A tyrosine stands on a helix beside the exposed edge of a beta sheet in our target, a DUF600 domain-containing protein from Planctomycetia. A 90-residue minibinder lays a strand along that edge, within reach of the tyrosine, and rests a helix against a nearby loop. Every structure and every change in binding described here is a computed prediction that no measurement has confirmed.

The target: MTTQSLIDLQDRIVVTTANAIKGEWDAAVIDIEIDHVDGEQTENCLALSFRLQQGDWKRSSFQLPFECYDLFVTLRDASSGQRWTSCTLEFDSNGKYNFGYSYEPPRRLNGIHDDEAMLKNYLPGSFS

The starting binder: SLDELRRELQQLLGDEGEDLHIIPSPTDPNEVIVNRSRGDGRASVALRRSGNRIRVSLLEAENMPIEEIERFQYAARQVFRNGLRLALVR

Computed backbone of the complex, before any changes:
């Protein structure tokens, strides 16, 4: 996949995801894990939106559309020879976004929920 | 049966598993919706098989810590995967 095609895919993911958020929002965080579990490709998503109210982030959840899961799978498959196991997409209502990838065993698909060293902070943070 | 799957889910969740409901999707035979409520906390998760893929979607979460949501998604997937051998639904 060319660099421009990758950027176009990322842009499409952000737009498709943003269009799925109901109500008013200022930022969003999507954390998706994709890996093979017991011989089947398993996809697990936390899709969170945030609204800034009186200096505090109010968190909501929303449903990631099926077509957006397919776009994330396409993004994963575009990597030659190595596929990420988790992706964190952060974006704001102004159109800034960032994709982060991990190739480590995915935490949620492996049932790691109570290990404080591995807990994630899902707040909109350094993404200004 | 769905009631058997609900009981398995209850055992996996322990105290977090009060007031569980597993509802087959009215529009997709490969999808179930798992609802949980306790006090003012609630969550809904959709689990769907699409081809050779299993998809776990968070439909709703209110008044629930994120780690509790993650445990709920994982437990629901484990039970759903065990029931995905479609002969068990019959």

Each candidate mutates the template, meaning the best binder so far, and is compared with it.

## Lysine at 52

The binder's loop residue Asn52 makes a backbone hydrogen bond to the target's Gln41. In what direction, if any, does Asn52Lys move binding? Predicted binding stays put. Lysine keeps the same bond, which probably explains why the side chain makes so little difference.

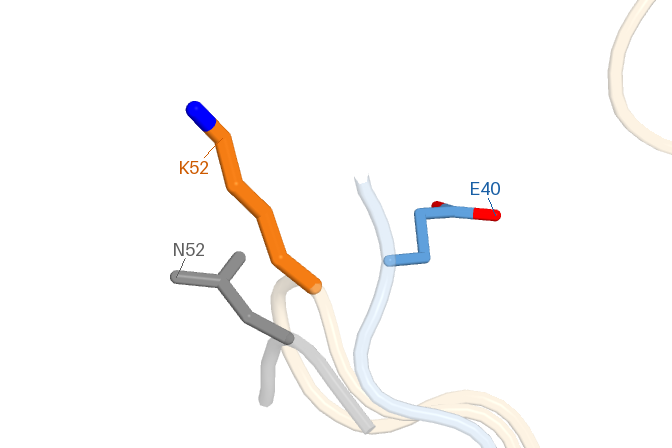
Asn52Lys near the target's Glu40, with the old side chain in gray, the new one in orange and target residues in blue. Only one of the repeated predictions is pictured each time, with dashes for its possible hydrogen bonds; the text counts only contacts that most of the models share.

## Aspartate at 54

On the binder's strand, Ile54 pairs its backbone with the target's Gln41 and Glu43, and its side chain lies against Glu40 and Thr42. Does Ile54Asp make a better or a worse binder? A worse one, by prediction. The pairing survives, but a negative charge now sits close to Glu40, and repulsion is the likely cost.

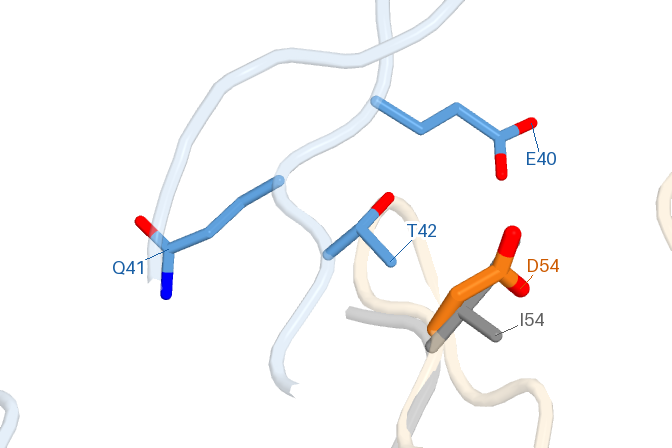
Ile54Asp with the target's Glu40, Gln41 and Thr42.

## A proline and two glutamines

The binder's Ser57 hydrogen-bonds to that tyrosine, the target's Tyr69. On the binder's helix, Arg77 touches the target's Leu109 and bonds to its backbone, while Arg81 forms a salt bridge with Asp38. Is Ser57Pro/Arg77Gln/Arg81Gln predicted to be the better binder? No, it is predicted to be worse. Proline rests on the target's Phe66 and Tyr69, both glutamines reach Thr42, and the old bonds disappear. Proline may suit a paired strand poorly, though this candidate cannot single it out.

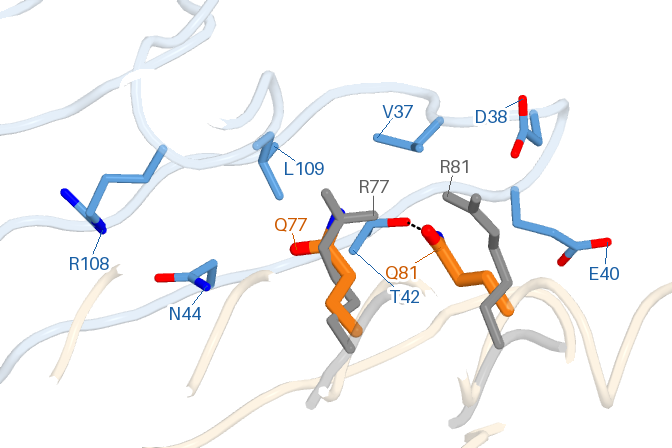
Arg77Gln and Arg81Gln among the target's Val37, Asp38, Thr42 and Leu109.

## Positions 49, 58 and 69

The binder's Arg49 forms a salt bridge with the target's Glu40, Leu58 leans on Ser61, and Ile69 grazes Leu46 and Arg59. What is the net effect of Arg49Leu/Leu58Tyr/Ile69Leu? A large predicted loss of binding. No reliable bound arrangement emerges, so there are no new contacts to read. Leucine cannot make the salt bridge, which is one possible cause.

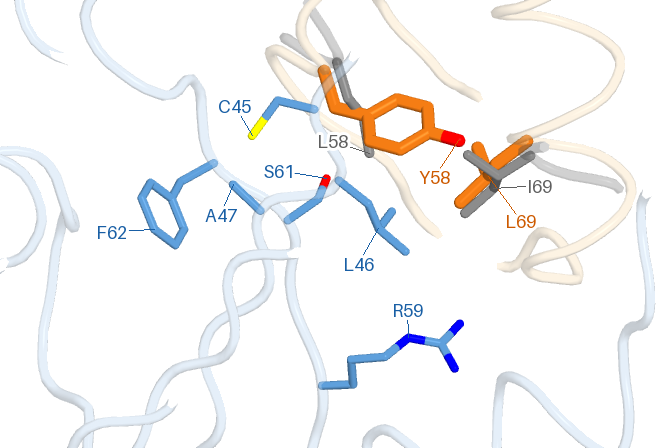
Leu58Tyr and Ile69Leu near the target's Leu46, Arg59, Ser61 and Phe62.

## Leucine at 54

Back to the binder's Ile54, which lies against the target's Glu40 and Thr42. Which way, if any, does Ile54Leu move binding? Neither way, in the prediction. Leucine gives up the Glu40 contact but keeps Thr42 and the backbone pairing. That suggests aspartate's trouble comes from its charge more than from lost packing.

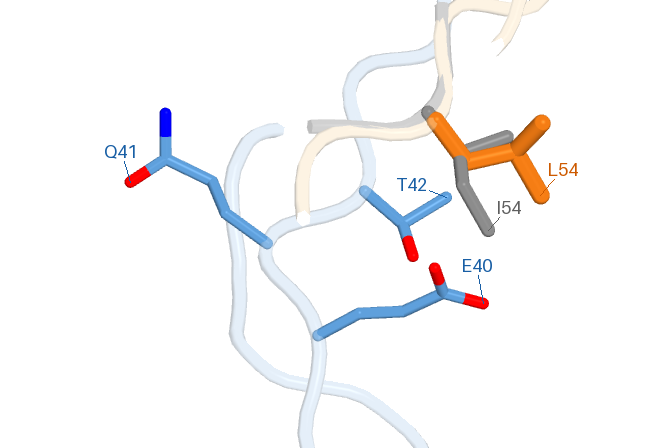
Ile54Leu with the target's Glu40, Gln41 and Thr42.

## Glutamine at 77

The binder's Arg77 rests on the target's Leu109 and hydrogen-bonds to its backbone. Is the binder better or worse with Arg77Gln alone? It is predicted to be better, and it becomes the template.

Glutamine keeps the hydrogen bond and settles against the target's Thr42. The binder's Arg81 trades its Asp38 salt bridge for contacts with Val37 and Thr42. A shorter, neutral side chain may fit better here, close to the target's positive Arg108. The earlier loss with Arg77Gln therefore seems to come from the mutations that accompany it.

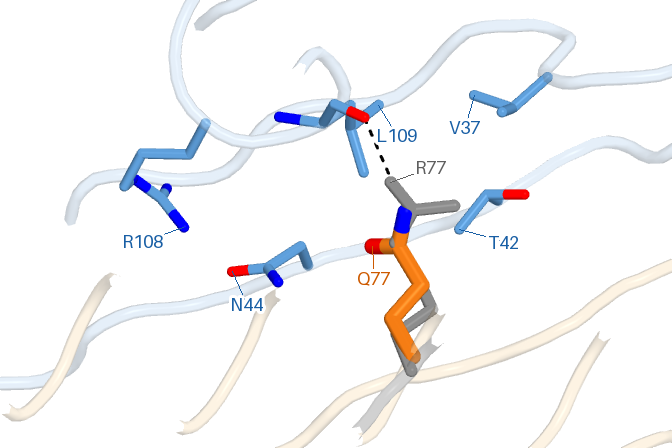
Arg77Gln among the target's Thr42, Asn44, Arg108 and Leu109.

## Serine at 65

Pro65, in a binder loop, only brushes the target's Arg59. Does Pro65Ser come out ahead? No, predicted binding is comparable. Serine is just as distant, and although a few contacts elsewhere slip, this position seems peripheral.

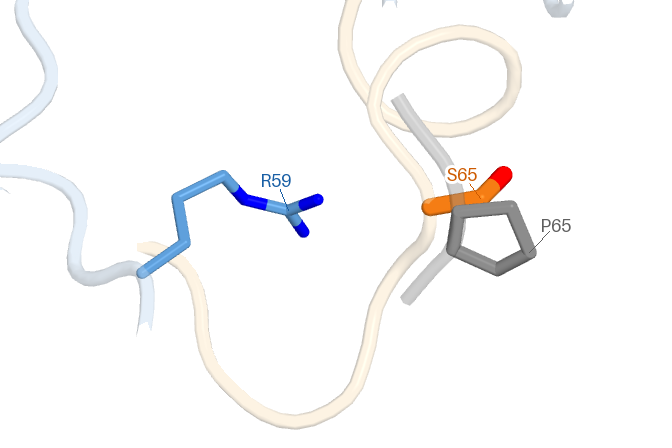
Pro65Ser beside the target's Arg59.

## Asparagine at 59

The binder's Leu59 lies against the target's Gln63. What does Leu59Asn do to binding overall? No net effect is predicted. Asparagine hydrogen-bonds to Gln63, perhaps a fair exchange for the packing, while the binder's Ser57 loses its bond to Tyr69.

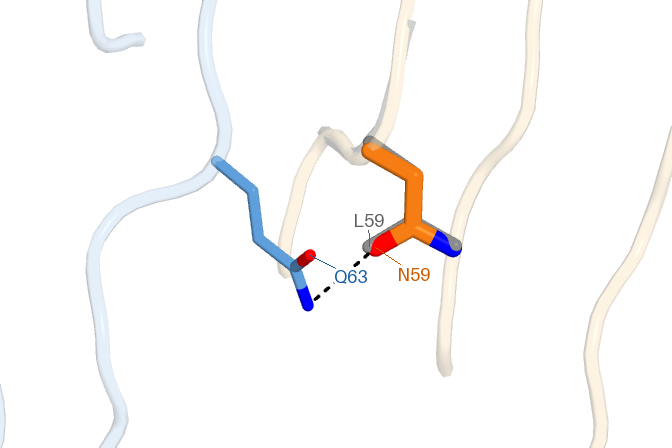
Leu59Asn beside the target's Gln63.

## Three helix positions

The binder's Glu67 touches the target's Met118. Its Glu70 contacts Leu46, Arg108, Met118 and Tyr122 and forms a salt bridge with Arg107, and its Gln73 bonds to the backbone of Cys45. Where does Glu67Ala/Glu70Gly/Gln73Arg take binding? Sharply downward, the prediction says.

Alanine meets the target's Asp115, glycine makes only a backbone bond to His113, and arginine keeps Cys45 and adds Asn44 but comes close to the like-charged Arg108. Glycine also tends to destabilize helices. A looser helix and charge repulsion are both plausible, but cannot be separated here.

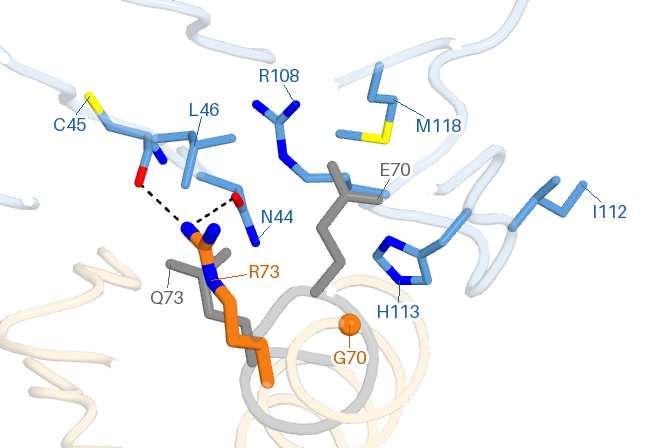
Glu70Gly and Gln73Arg near the target's Asn44, Cys45, Arg108 and His113.

## Positions 58, 69 and 73

The binder's Leu58 touches the target's Ser61, Ile69 skims Leu46 and Arg59, and Gln73 bonds to the Cys45 backbone. Does Leu58Tyr/Ile69Val/Gln73Lys improve or weaken the binder? Neither: it is predicted to stay comparable. Tyrosine extends to the target's Phe62, valine makes no lasting contact, and lysine keeps the Cys45 bond, while some strand pairing is lost. In this company, at least, tyrosine at 58 and a positive charge at 73 are tolerated.

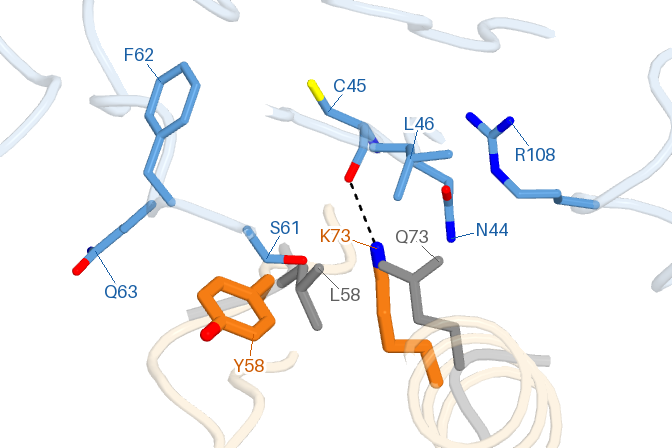
Leu58Tyr and Gln73Lys with the target's Cys45, Ser61, Phe62 and Arg108.

## Arginine at 52

The binder's Asn52 still meets the target's Gln41 through its backbone. Is Asn52Arg expected to bind better? No, about the same. Like lysine, arginine keeps that bond and adds nothing, so the backbone appears to do the work.

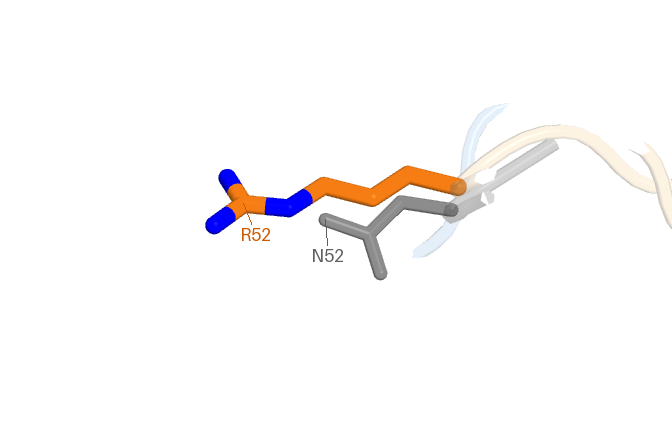
Asn52Arg, with no target residue close enough to be drawn.

## Asparagine at 61

The backbone of the binder's Ala61 hydrogen-bonds to the target's Ser61. What is the net result of Ala61Asn? A loss in predicted binding. The bond remains, and the contacts do not explain the decline.

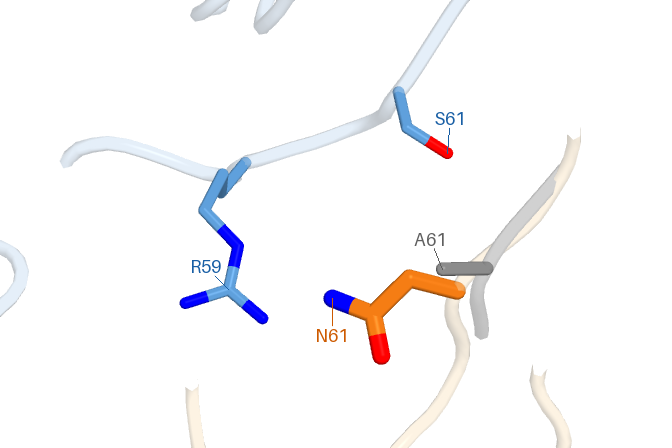
Ala61Asn near the target's Arg59 and Ser61.

## Positions 53, 55 and 66

In this template, the binder's Arg53 lightly touches the target's Gln41, Glu43 and Val73. Its Arg55 forms salt bridges with Glu43 and Asp70 and rests on Phe66 and Tyr69, and its Ile66 nestles against Leu48, Arg59 and Tyr122. Which way does Arg53Tyr/Arg55Leu/Ile66Thr shift binding? Far downward in the prediction, with no trustworthy complex to inspect. Removing both positive charges opposite an acidic patch is a likely cause, though the polar threonine may share the blame.

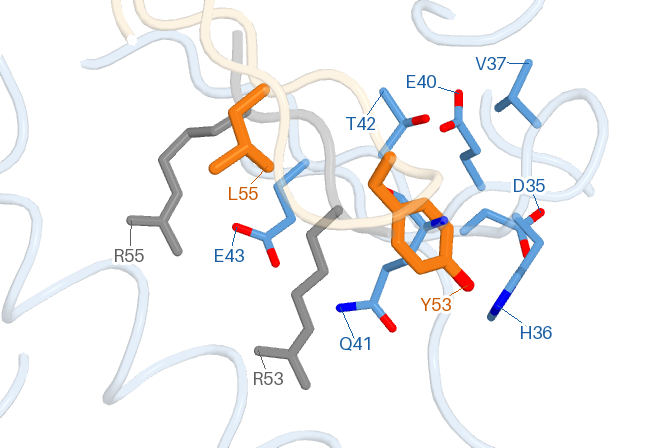
Arg53Tyr and Arg55Leu, laid onto the template's pose, near the target's Glu40, Gln41, Thr42 and Glu43.

## Phenylalanine at 74

From the binder's helix, Tyr74 lies across the target loop at Leu109, Asn110, Gly111 and His113. Would you expect Tyr74Phe to make a better or a worse binder? It is modelled as comparable. Phenylalanine covers the same residues, so the hydroxyl looks dispensable.

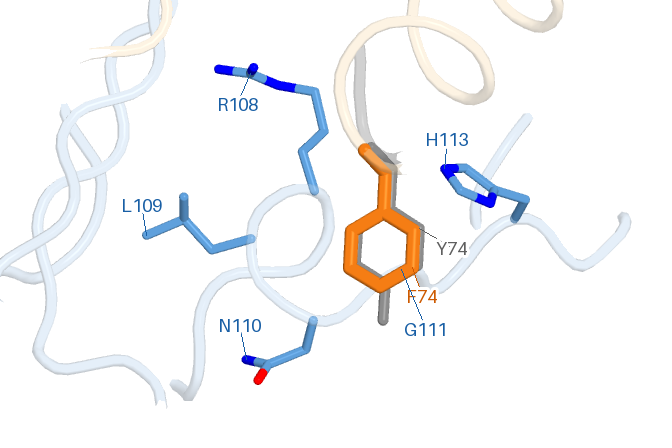
Tyr74Phe against the target's Leu109, Asn110, Gly111 and His113.

## Valine at 57

The binder's Ser57 hydrogen-bonds to the target's Tyr69. Is Ser57Val the better binder? No, the prediction puts it level with the template. Valine replaces the bond with packing against Gln63, Phe66 and Tyr69. This hints that proline, if it contributes to the earlier loss, does so through its backbone more than through the missing hydroxyl.

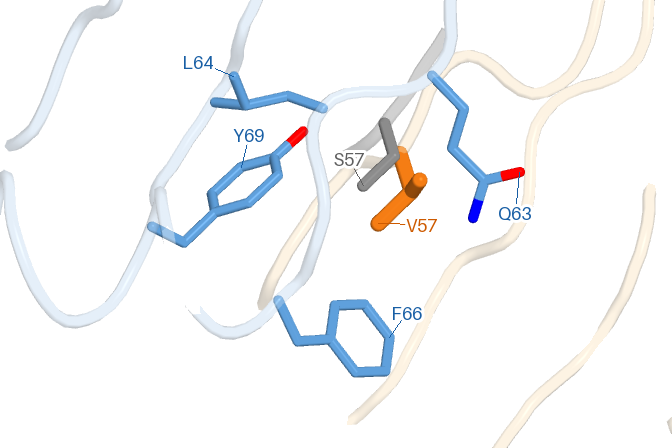
Ser57Val with the target's Gln63, Phe66 and Tyr69.

## Arginine at 74

The ring of the binder's Tyr74 covers the target's Leu109, Asn110, Gly111 and His113. What is the overall effect of Tyr74Arg? A net loss in predicted binding. Arginine touches Arg108 and Gly111 and bonds to His113, but leaves Leu109 and Asn110, and the binder's Gln77 loses its bond to Leu109. With phenylalanine tolerated, the loop seems to prefer an aromatic ring to a flexible, charged chain.

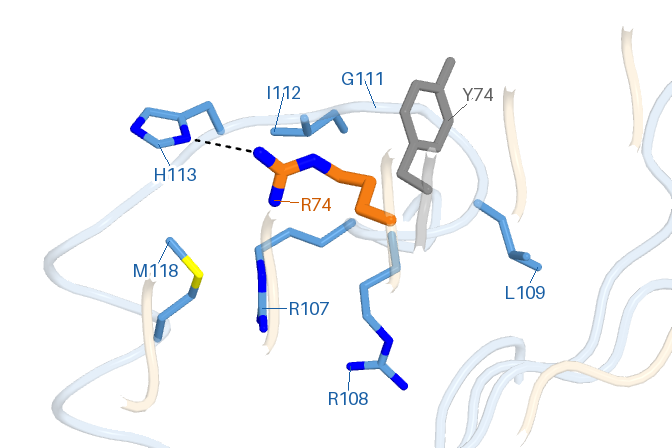
Tyr74Arg among the target's Arg108, Leu109, Gly111 and His113.

## Positions 54, 66 and 70

The binder's Ile54 touches the target's Glu40 and Thr42, and Ile66 touches Leu48, Arg59 and Tyr122. Its Glu70 reaches Leu46, Arg107, Arg108, Met118 and Tyr122. In what direction does Ile54Leu/Ile66Val/Glu70Ser move binding? Upward, by prediction, and this candidate becomes the template.

Leucine behaves as before. Valine keeps the target's Arg59 and Tyr122 and gains Asn121, including a backbone hydrogen bond. Serine gives up the Arg107 salt bridge, bonds to His113 and touches Met118. Since Ile54Leu alone is neutral on the starting binder, the smaller helix residues probably help the surfaces fit, though neither can claim the credit alone.

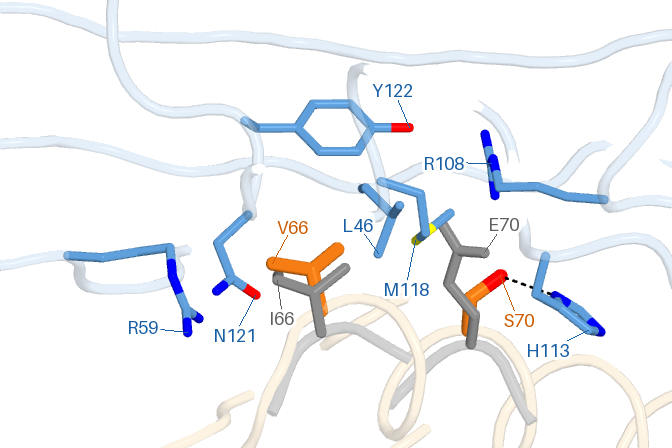
Ile66Val and Glu70Ser with the target's Arg59, His113, Met118, Asn121 and Tyr122.

## Positions 49, 56 and 70

The binder's Arg49 forms a salt bridge with the target's Glu40, Val56 pairs with Glu43 and Cys45 and touches Asn44, and Ser70 bonds to His113. Does Arg49Lys/Val56Phe/Ser70Asp give a better or a worse binder? A far worse one, as computed.

Lysine keeps the salt bridge, and aspartate even adds one to the target's Arg108. Phenylalanine presses on Thr42 and Asn44, while Cys45 loses its bonds to the binder's positions 56 and 73. The bulky ring may crowd the strand, but no candidate tests it alone.

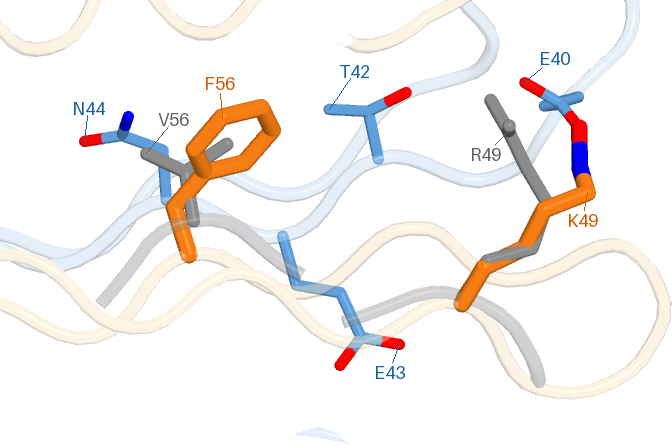
Arg49Lys and Val56Phe near the target's Glu40, Thr42, Glu43 and Asn44.

The best design overall carries Ile54Leu/Ile66Val/Glu70Ser/Arg77Gln. It is predicted to bind better than the starting binder, with a confidently modelled interface.

Its sequence: SLDELRRELQQLLGDEGEDLHIIPSPTDPNEVIVNRSRGDGRASVALRRSGNRLRVSLLEAENMPVEEISRFQYAAQQVFRNGLRLALVR

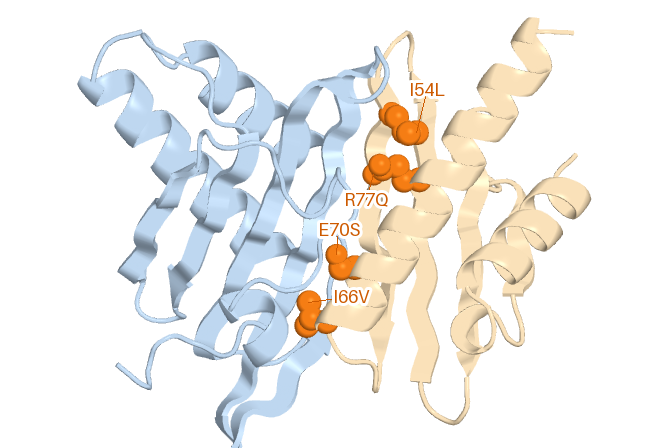
The final complex, with the target in pale blue, the binder in pale orange and the side chains that differ from the start as orange spheres.

So what does this target want? The predictions favor a binder strand whose positions 52, 54 and 56 pair with the target's backbone at Gln41, Glu43 and Cys45. Position 54 suits isoleucine or leucine, valine serves at 56, and alanine is preferred to asparagine at 61. Positive side chains at 49, 53 and 55 complement the target's Glu40, Glu43 and Asp70, although their importance is inferred only from combined mutations. Positions 52, 57, 59 and 65 allow some choice.

On the binder's helix, the predictions favor an aromatic ring at 74 over the target's Leu109 loop, glutamine at 77, and valine at 66 together with serine at 70. They argue against aspartate at 54 and arginine at 74. Proline at 57, phenylalanine at 56, and glycine or aspartate at 70 also deserve caution, though each appears only alongside other mutations.